The target is a DUF4426 domain-containing protein from an unclassified Luteimonas, and the sequence shown may be just one domain of it. The site is a strand surface carrying nonpolar and charged side chains, flanked by a helical stretch and loops. The binder is a 63-residue minibinder.

Target sequence: MTEHTIAPRRRSALFGLALVVTLAACGNGPAPSPPPNAVEPPAELRDGDRVLRASLVPAGVVGAAMARTYGIDREAAGMVLVISLRAGPDEASLPARVEARASDLLGRGQPIALREVRSDGYIDYVGTLRVKPPETLSFDINVEAAGAAPMTLRFSRDILP

Starting binder: EEKISLIDFLKLLQKLKAKGIAYYSVDDDDGSYFIFYDGDYIVYFMFFPDRGKTFFIYYKPKR

Co-folded model of the target and the binder:
Amino acid sequence: MTEHTIAPRRRSALFGLALVVTLAACGNGPAPSPPPNAVEPPAELRDGDRVLRASLVPAGVVGAAMARTYGIDREAAGMVLVISLRAGPDEASLPARVEARASDLLGRGQPIALREVRSDGYIDYVGTLRVKPPETLSFDINVEAAGAAPMTLRFSRDILP
Amino acid sequence: EEKISLIDFLKLLQKLKAKGIAYYSVDDDDGSYFIFYDGDYIVYFMFFPDRGKTFFIYYKPKR
Repeated sequence: MTEHTIAPRRRSALFGLALVVTLAACGNGPAPSPPPNAVEPPAELRDGDRVLRASLVPAGVVGAAMARTYGIDREAAGMVLVISLRAGPDEASLPARVEARASDLLGRGQPIALREVRSDGYIDYVGTLRVKPPETLSFDINVEAAGAAPMTLRFSRDILP
Repeated sequence: EEKISLIDFLKLLQKLKAKGIAYYSVDDDDGSYFIFYDGDYIVYFMFFPDRGKTFFIYYKPKR
């Protein structure tokens, strides 16, 4: 019995993962995509056993299935922002009130609307923003979990064409 | 069988950028797939919307 079926057909055939990728997994198949130039390491803030992370990526990383699932309008978004708050030795996800703002170099700020995404015990907060590359943006991420002190994560990103 | 969230997946993309490893992506009706050639292994991150909002990881020896 094949442990993994490489077929993009029926994930429902197995709880075990149908591995789609005989066509795409061939070493002499289509050339790999260039490295994602705009993917920076997540910004992190640690406070005790809590870790707040924020990642900013081009919307082009997000395929159509992902966009539908996360509620991302790829036609309108240039960048996707993903935020998580976790705690404890197992880094368990914590629900939180999460607010995010982006500001340009002229100090013009705008809030970023976020959706809570829960699955398999994880909680991520996902939002989109328009950008006009080249552009430098500063981000302020404010989170507050019930019964805990607020955390503020600040970081900047240079967004290139 | 390993499952990771979106932010964990994005962290792995950062690691691939740091190594200079490119990836191939495929997007079809049933999901999104990211395929990486890492030394002797082919690494798959697979997103299936019918199975939740996380990514599955599979390592396959090259060939």

Nothing here is measured in a lab: structures and outcomes alike come from computation. Each trial adds mutations to the parent, the best design so far, and is compared with it. Mutations are always in the binder.

## Trial 1

How would Y24→W, D27→F and Y58→L change the interaction with the target? They are predicted to weaken it greatly, leaving no reliable placement. In the parent, strand residue Y24 touches target A24, Y58 grazes target H4, and D27 hydrogen-bonds to the backbone of target A64. Phenylalanine cannot make that bond, which may contribute.

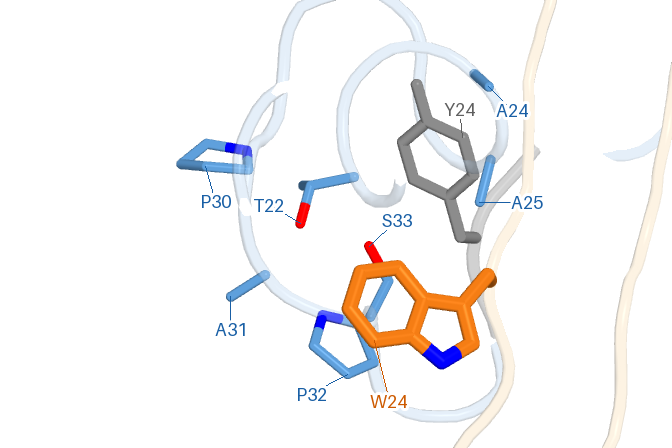
Y24→W near target A24, P30 and S33, with the old side chain gray, the new one orange and target residues blue. Here and below, any dashes link polar atoms that lie close in one sampled model; the description keeps to bonds found in a majority of the models.

## Trial 2

What is the expected outcome of K3→H and D8→W? Binding is likely much impaired, and the binder's position becomes uncertain. The parent's K3 forms a salt bridge with target D120, and its helix residue D8 forms one with target R86. Largely neutral replacements would probably sacrifice both.

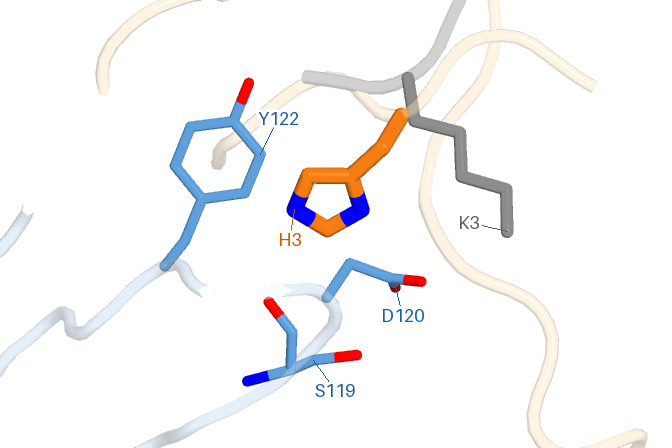
K3→H, laid onto the parent's pose, with target S119, D120 and Y122.

## Trial 3

What do S5→G and R51→Y do to affinity? They lower predicted affinity sharply, with no dependable pose. Binder loop residue S5 hydrogen-bonds to target R86 and D124, while R51 has no steady partner. Glycine removes the hydroxyl and adds flexibility, perhaps loosening this loop.

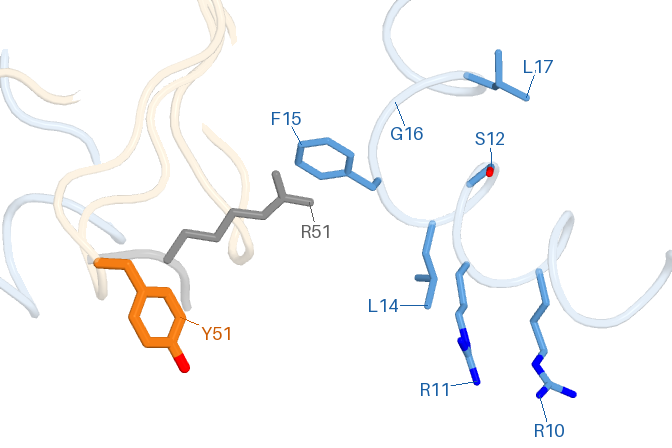
R51→Y near target R11, L14 and F15.

## Trial 4

Would ordering I7→S, K11→E and F48→Y give a better binder? No, the prediction is a far worse one, in a different pose. In the binder's helix, I7 lies against target R53, V82, I83 and S84. Serine trades that packing for hydrogen bonds to target R86 and D124, apparently a poor exchange. E11 loses lysine's salt bridge with target E44, and position 48 stays out of steady contact.

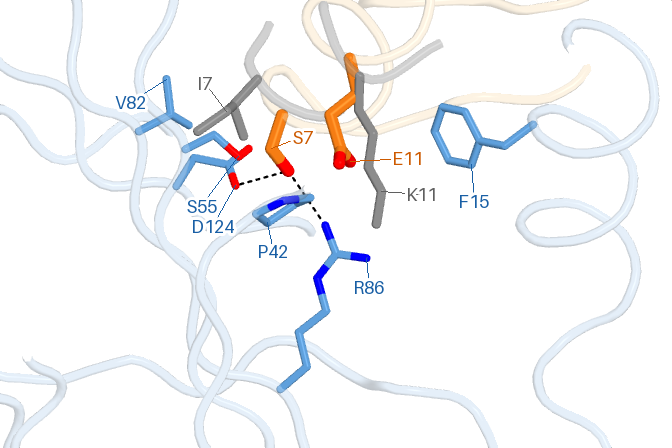
I7→S and K11→E, with the old binder laid onto the new pose, near target P42, V82, R86 and D124.

## Trial 5

Are S25→T and Y44→F favourable for binding? No, they are computed to be highly unfavourable, and no clear pose emerges. Binder strand residue S25 has no steady partner, and Y44 rests on target V21. These contacts do not explain such a loss from conservative swaps.

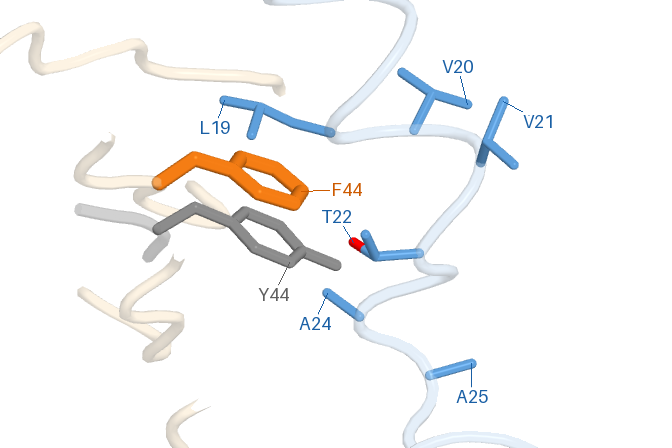
Y44→F near target V20, V21 and T22.

## Trial 6

How would L6→I, D8→E and R51→M change the interaction? They would weaken it severely in the model, which cannot place the binder reliably. The parent's L6 nestles against target Y70 and V82. Isoleucine branches closer to the backbone, and glutamate lengthens the acid facing target R86, so either might spoil a close fit. Binder R51 has no steady contact to lose.

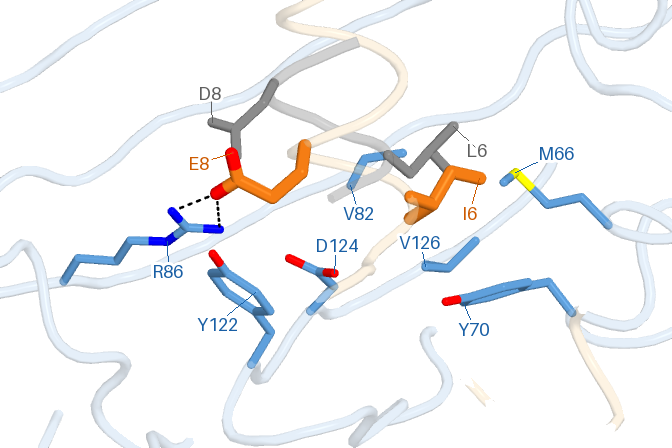
L6→I and D8→E with target Y70, V82, R86 and D124.

## Trial 7

What outcome should we expect from K17→N and S32→N? Binding is likely improved, and this design becomes the parent. Binder strand residue S32 touches only target M66, whereas asparagine also reaches G63 and A65 and hydrogen-bonds to the backbone of A65 and M66. In the binder's helix, N17 replaces glancing contacts with packing against target P35 and P36 and a hydrogen bond to the P36 backbone. Both amides suit exposed backbone, so either may help.

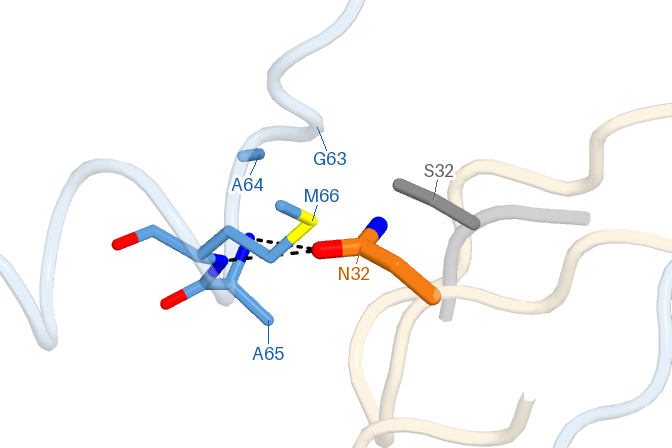
S32→N with target G63, A65 and M66.

## Trial 8

What do D8→Q, Y23→M and K53→M do to affinity? Predicted affinity falls steeply, and the pose is unresolved. Glutamine removes the charge that pairs with target R86. Binder Y23 lies against target S33, and loop residue K53 against target T69, V117 and S119, so other contacts are also at risk.

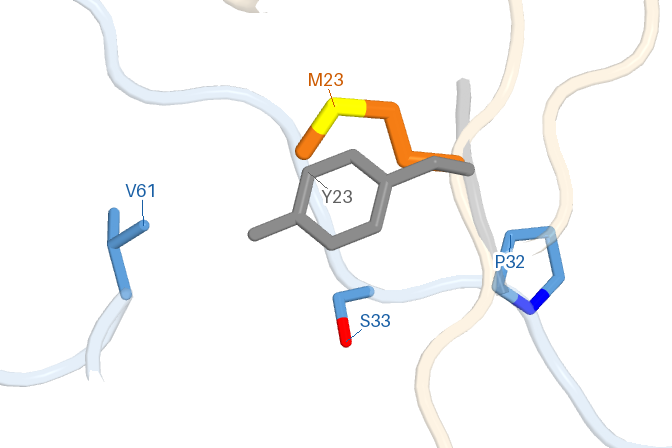
Y23→M, laid onto the parent's pose, with target P32, S33 and V61.

## Trial 9

Would Y24→E and N32→L make a better binder? No, a much worse one is expected, with a shifted pose. Leucine still touches target M66 but loses asparagine's hydrogen bonds to the target backbone, a plausible cost. E24 gives up tyrosine's contact with target P30. Target M66 also exchanges binder F34 for L6 as a neighbour.

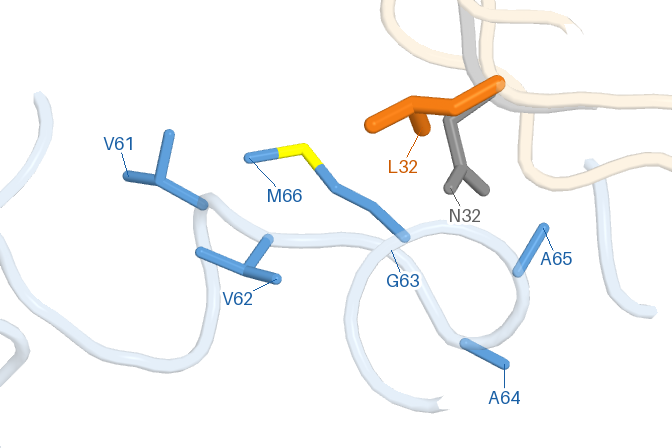
N32→L with target G63, A65 and M66.

## Trial 10

Are I7→F, V26→A and R51→K favourable? No, they are predicted to be very unfavourable, with no trustworthy placement. Binder V26 has no steady contact, and R51 only brushes target R11. A rigid ring may be too bulky for isoleucine's place beside target V82 and S84.

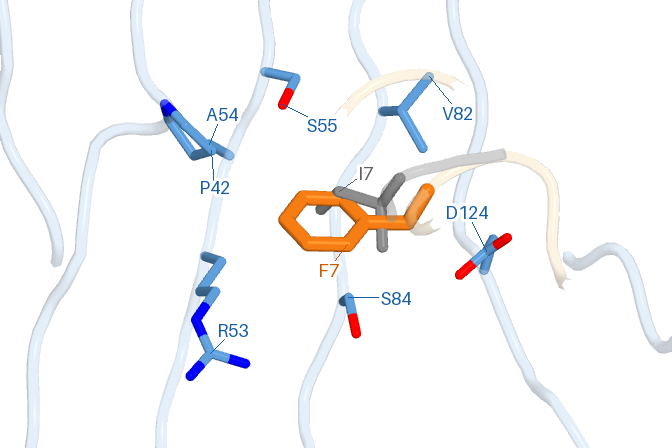
I7→F with target R53, V82, S84 and D124.

## Trial 11

How would D8→E, R51→Q and F55→L change the interaction? The model has it weakening greatly, without a settled pose. Binder R51 is peripheral, but leucine shrinks the strand side chain that meets target M66. Glutamate keeps the charge facing target R86, though its extra length may misalign the pair.

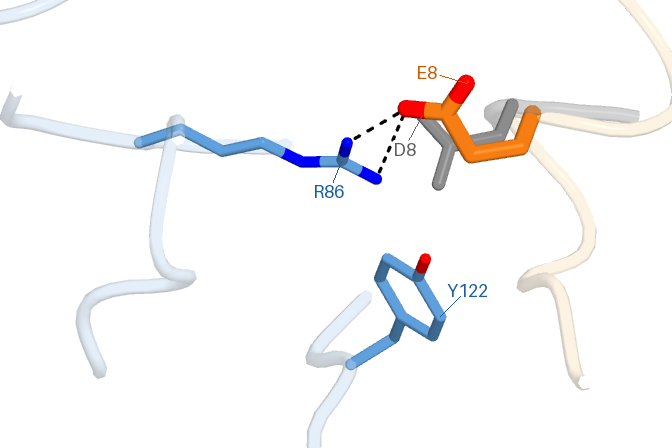
D8→E with target R86 and Y122.

## Trial 12

What is the expected result of F34→L and F47→V? Binding is likely far poorer, and the placement is uncertain. Both parent rings extend from strands onto target M66, and F47 also covers target A65, T69 and Y70. Smaller side chains probably leave this helical patch underfilled.

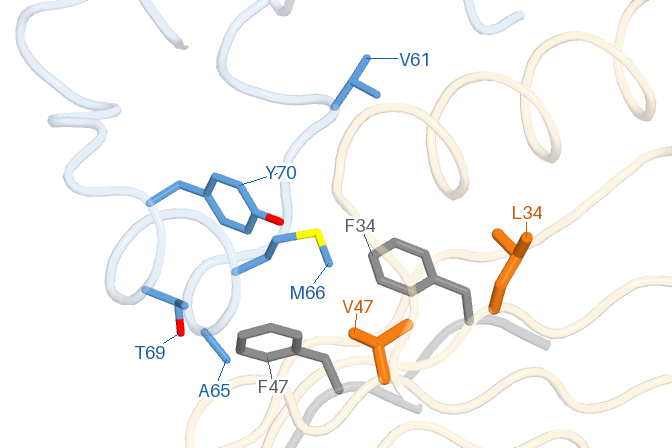
F47→V and F34→L with target A65, M66, T69 and Y70.

## Trial 13

What do F9→I, Y24→M and V26→L do to affinity? They cut computed affinity heavily, and no convincing pose remains. Binder F9 skims target V61 and M66, Y24 touches target P30, and V26 has no steady partner. These modest contacts leave the loss unexplained.

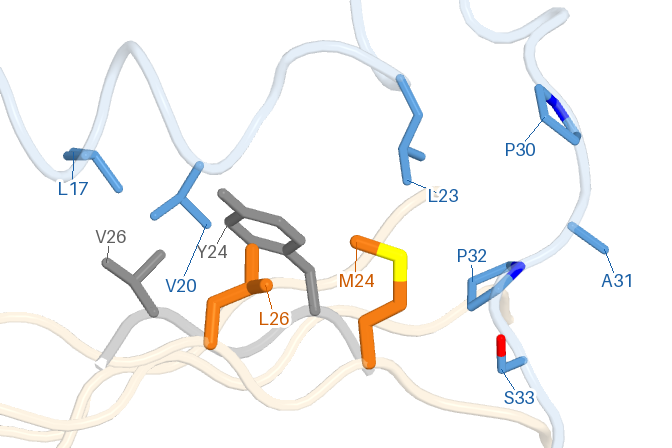
Y24→M and V26→L near target L23, P30 and P32.

## Trial 14

Would ordering L6→H, L10→M and I42→L give a better binder? No, it is predicted to be far worse, with an unreliable pose. Histidine brings polarity to the contact with target Y70 and V82, and methionine alters the shape meeting target S55, V57 and V82. Either could disturb the helix's seating. Binder I42 makes no steady contact.

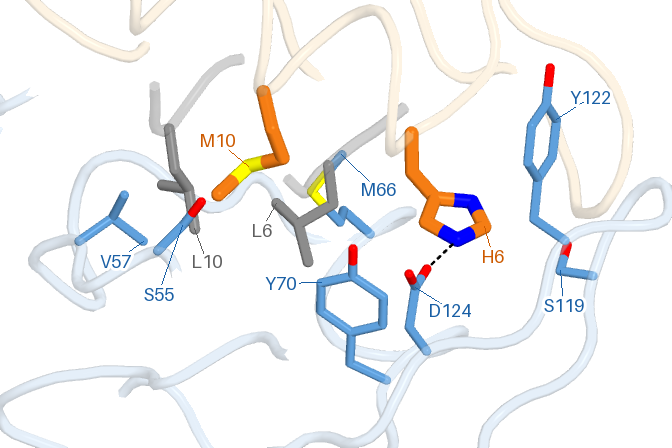
L6→H and L10→M with target S55, V57, Y70 and D124.

## Trial 15

Are L6→W and D27→L favourable? No, the prediction is strongly unfavourable, and the binder cannot be placed with confidence. Tryptophan may crowd target Y70 and V82. Leucine cannot keep D27's hydrogen bond to the target A64 backbone, or the salt bridge it makes with target R74 in this parent.

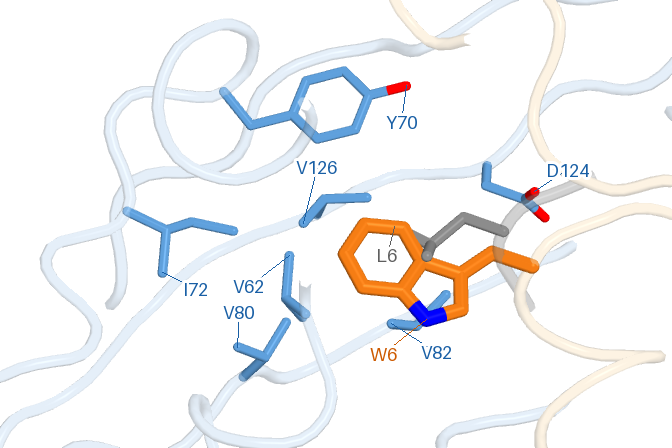
L6→W with target Y70, V82 and D124.

## Trial 16

How would L6→V, F48→L and K53→R change the interaction? They are expected to weaken it greatly, and the pose shifts. Valine still meets target Y70 and V82, but the binder backbone at positions 6 and 7 loses its hydrogen bonds to target D124, a likely cost. The new arginine keeps lysine's contacts but approaches the like charge of target R115. Position 48 still has no steady partner.

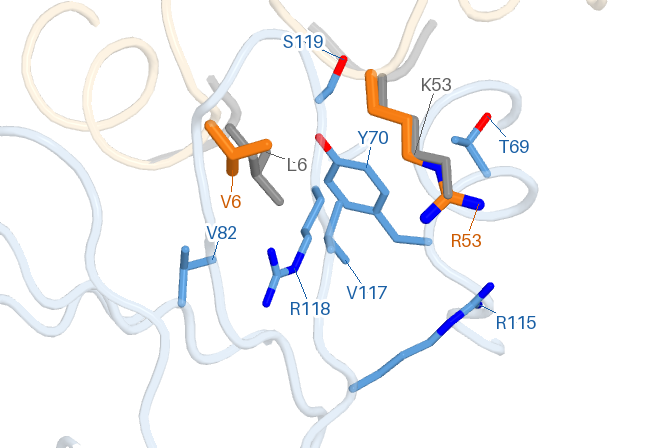
K53→R and L6→V with target Y70, V82, R115 and S119.

## Trial 17

What should we expect from L13→F, Q14→A and Y24→R? Binding is likely improved, and these mutations are kept. In the binder's helix, L13 only grazes target V61, while phenylalanine rests on both V39 and V61. Alanine turns Q14's light touches into packing against target V39, E40 and P41, perhaps by allowing a closer approach. R24 loses tyrosine's contact with target P30. As the pose shifts, binder D29 gains a salt bridge with target R68, and F34 reaches target V61. No single mutation can be credited.

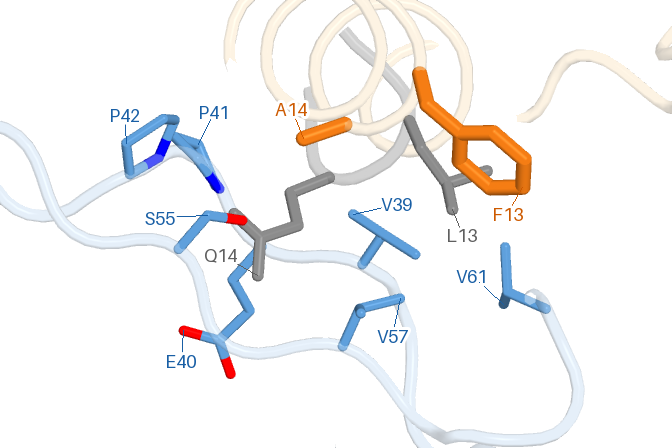
Q14→A and L13→F with target V39, E40, P41 and V61.

## What the target wants

The best design comes from trial 17 and carries L13→F, Q14→A, K17→N, Y24→R and S32→N. It is predicted to bind far better than the start, with a confidently modelled interface.

Final binder: EEKISLIDFLKLFAKLNAKGIAYRSVDDDDGNYFIFYDGDYIVYFMFFPDRGKTFFIYYKPKR

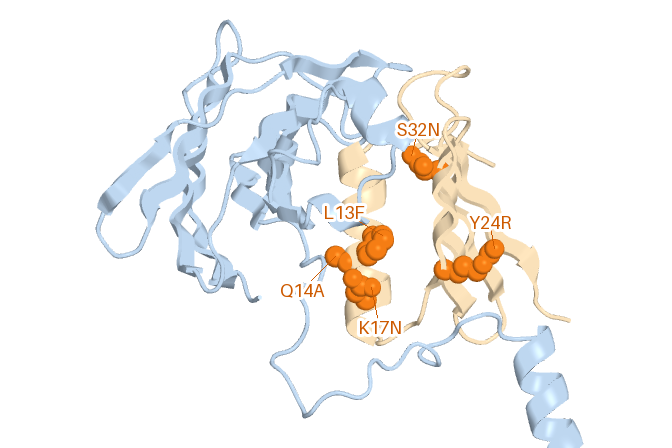
The final complex, with the target pale blue, the binder pale orange and side chains that differ from the start as orange spheres.

Because mutations always come in groups, the lessons for single positions are inferences. The predictions favor aliphatic L6, I7 and L10 on the binder's helix around target V82, with the backbone at 6 and 7 bonded to target D124. They favor a ring at binder position 13 and a small residue at 14 beside target V39, and aromatic F34, F47 and F55 around target M66.

Around this packing, they favor binder S5 and D8 facing target R86, K3 and T54 facing D120, and K53 lying along T69, V117 and S119. At the target's helical stretch, they favor binder N32 and D27 bonding to exposed backbone, with D27 and D29 pairing with target R74 and R68.

The predictions argue against reshaping binder L6 or I7, shrinking the rings around target M66, altering D8 even to glutamate, or putting nonpolar side chains at positions 27 and 32.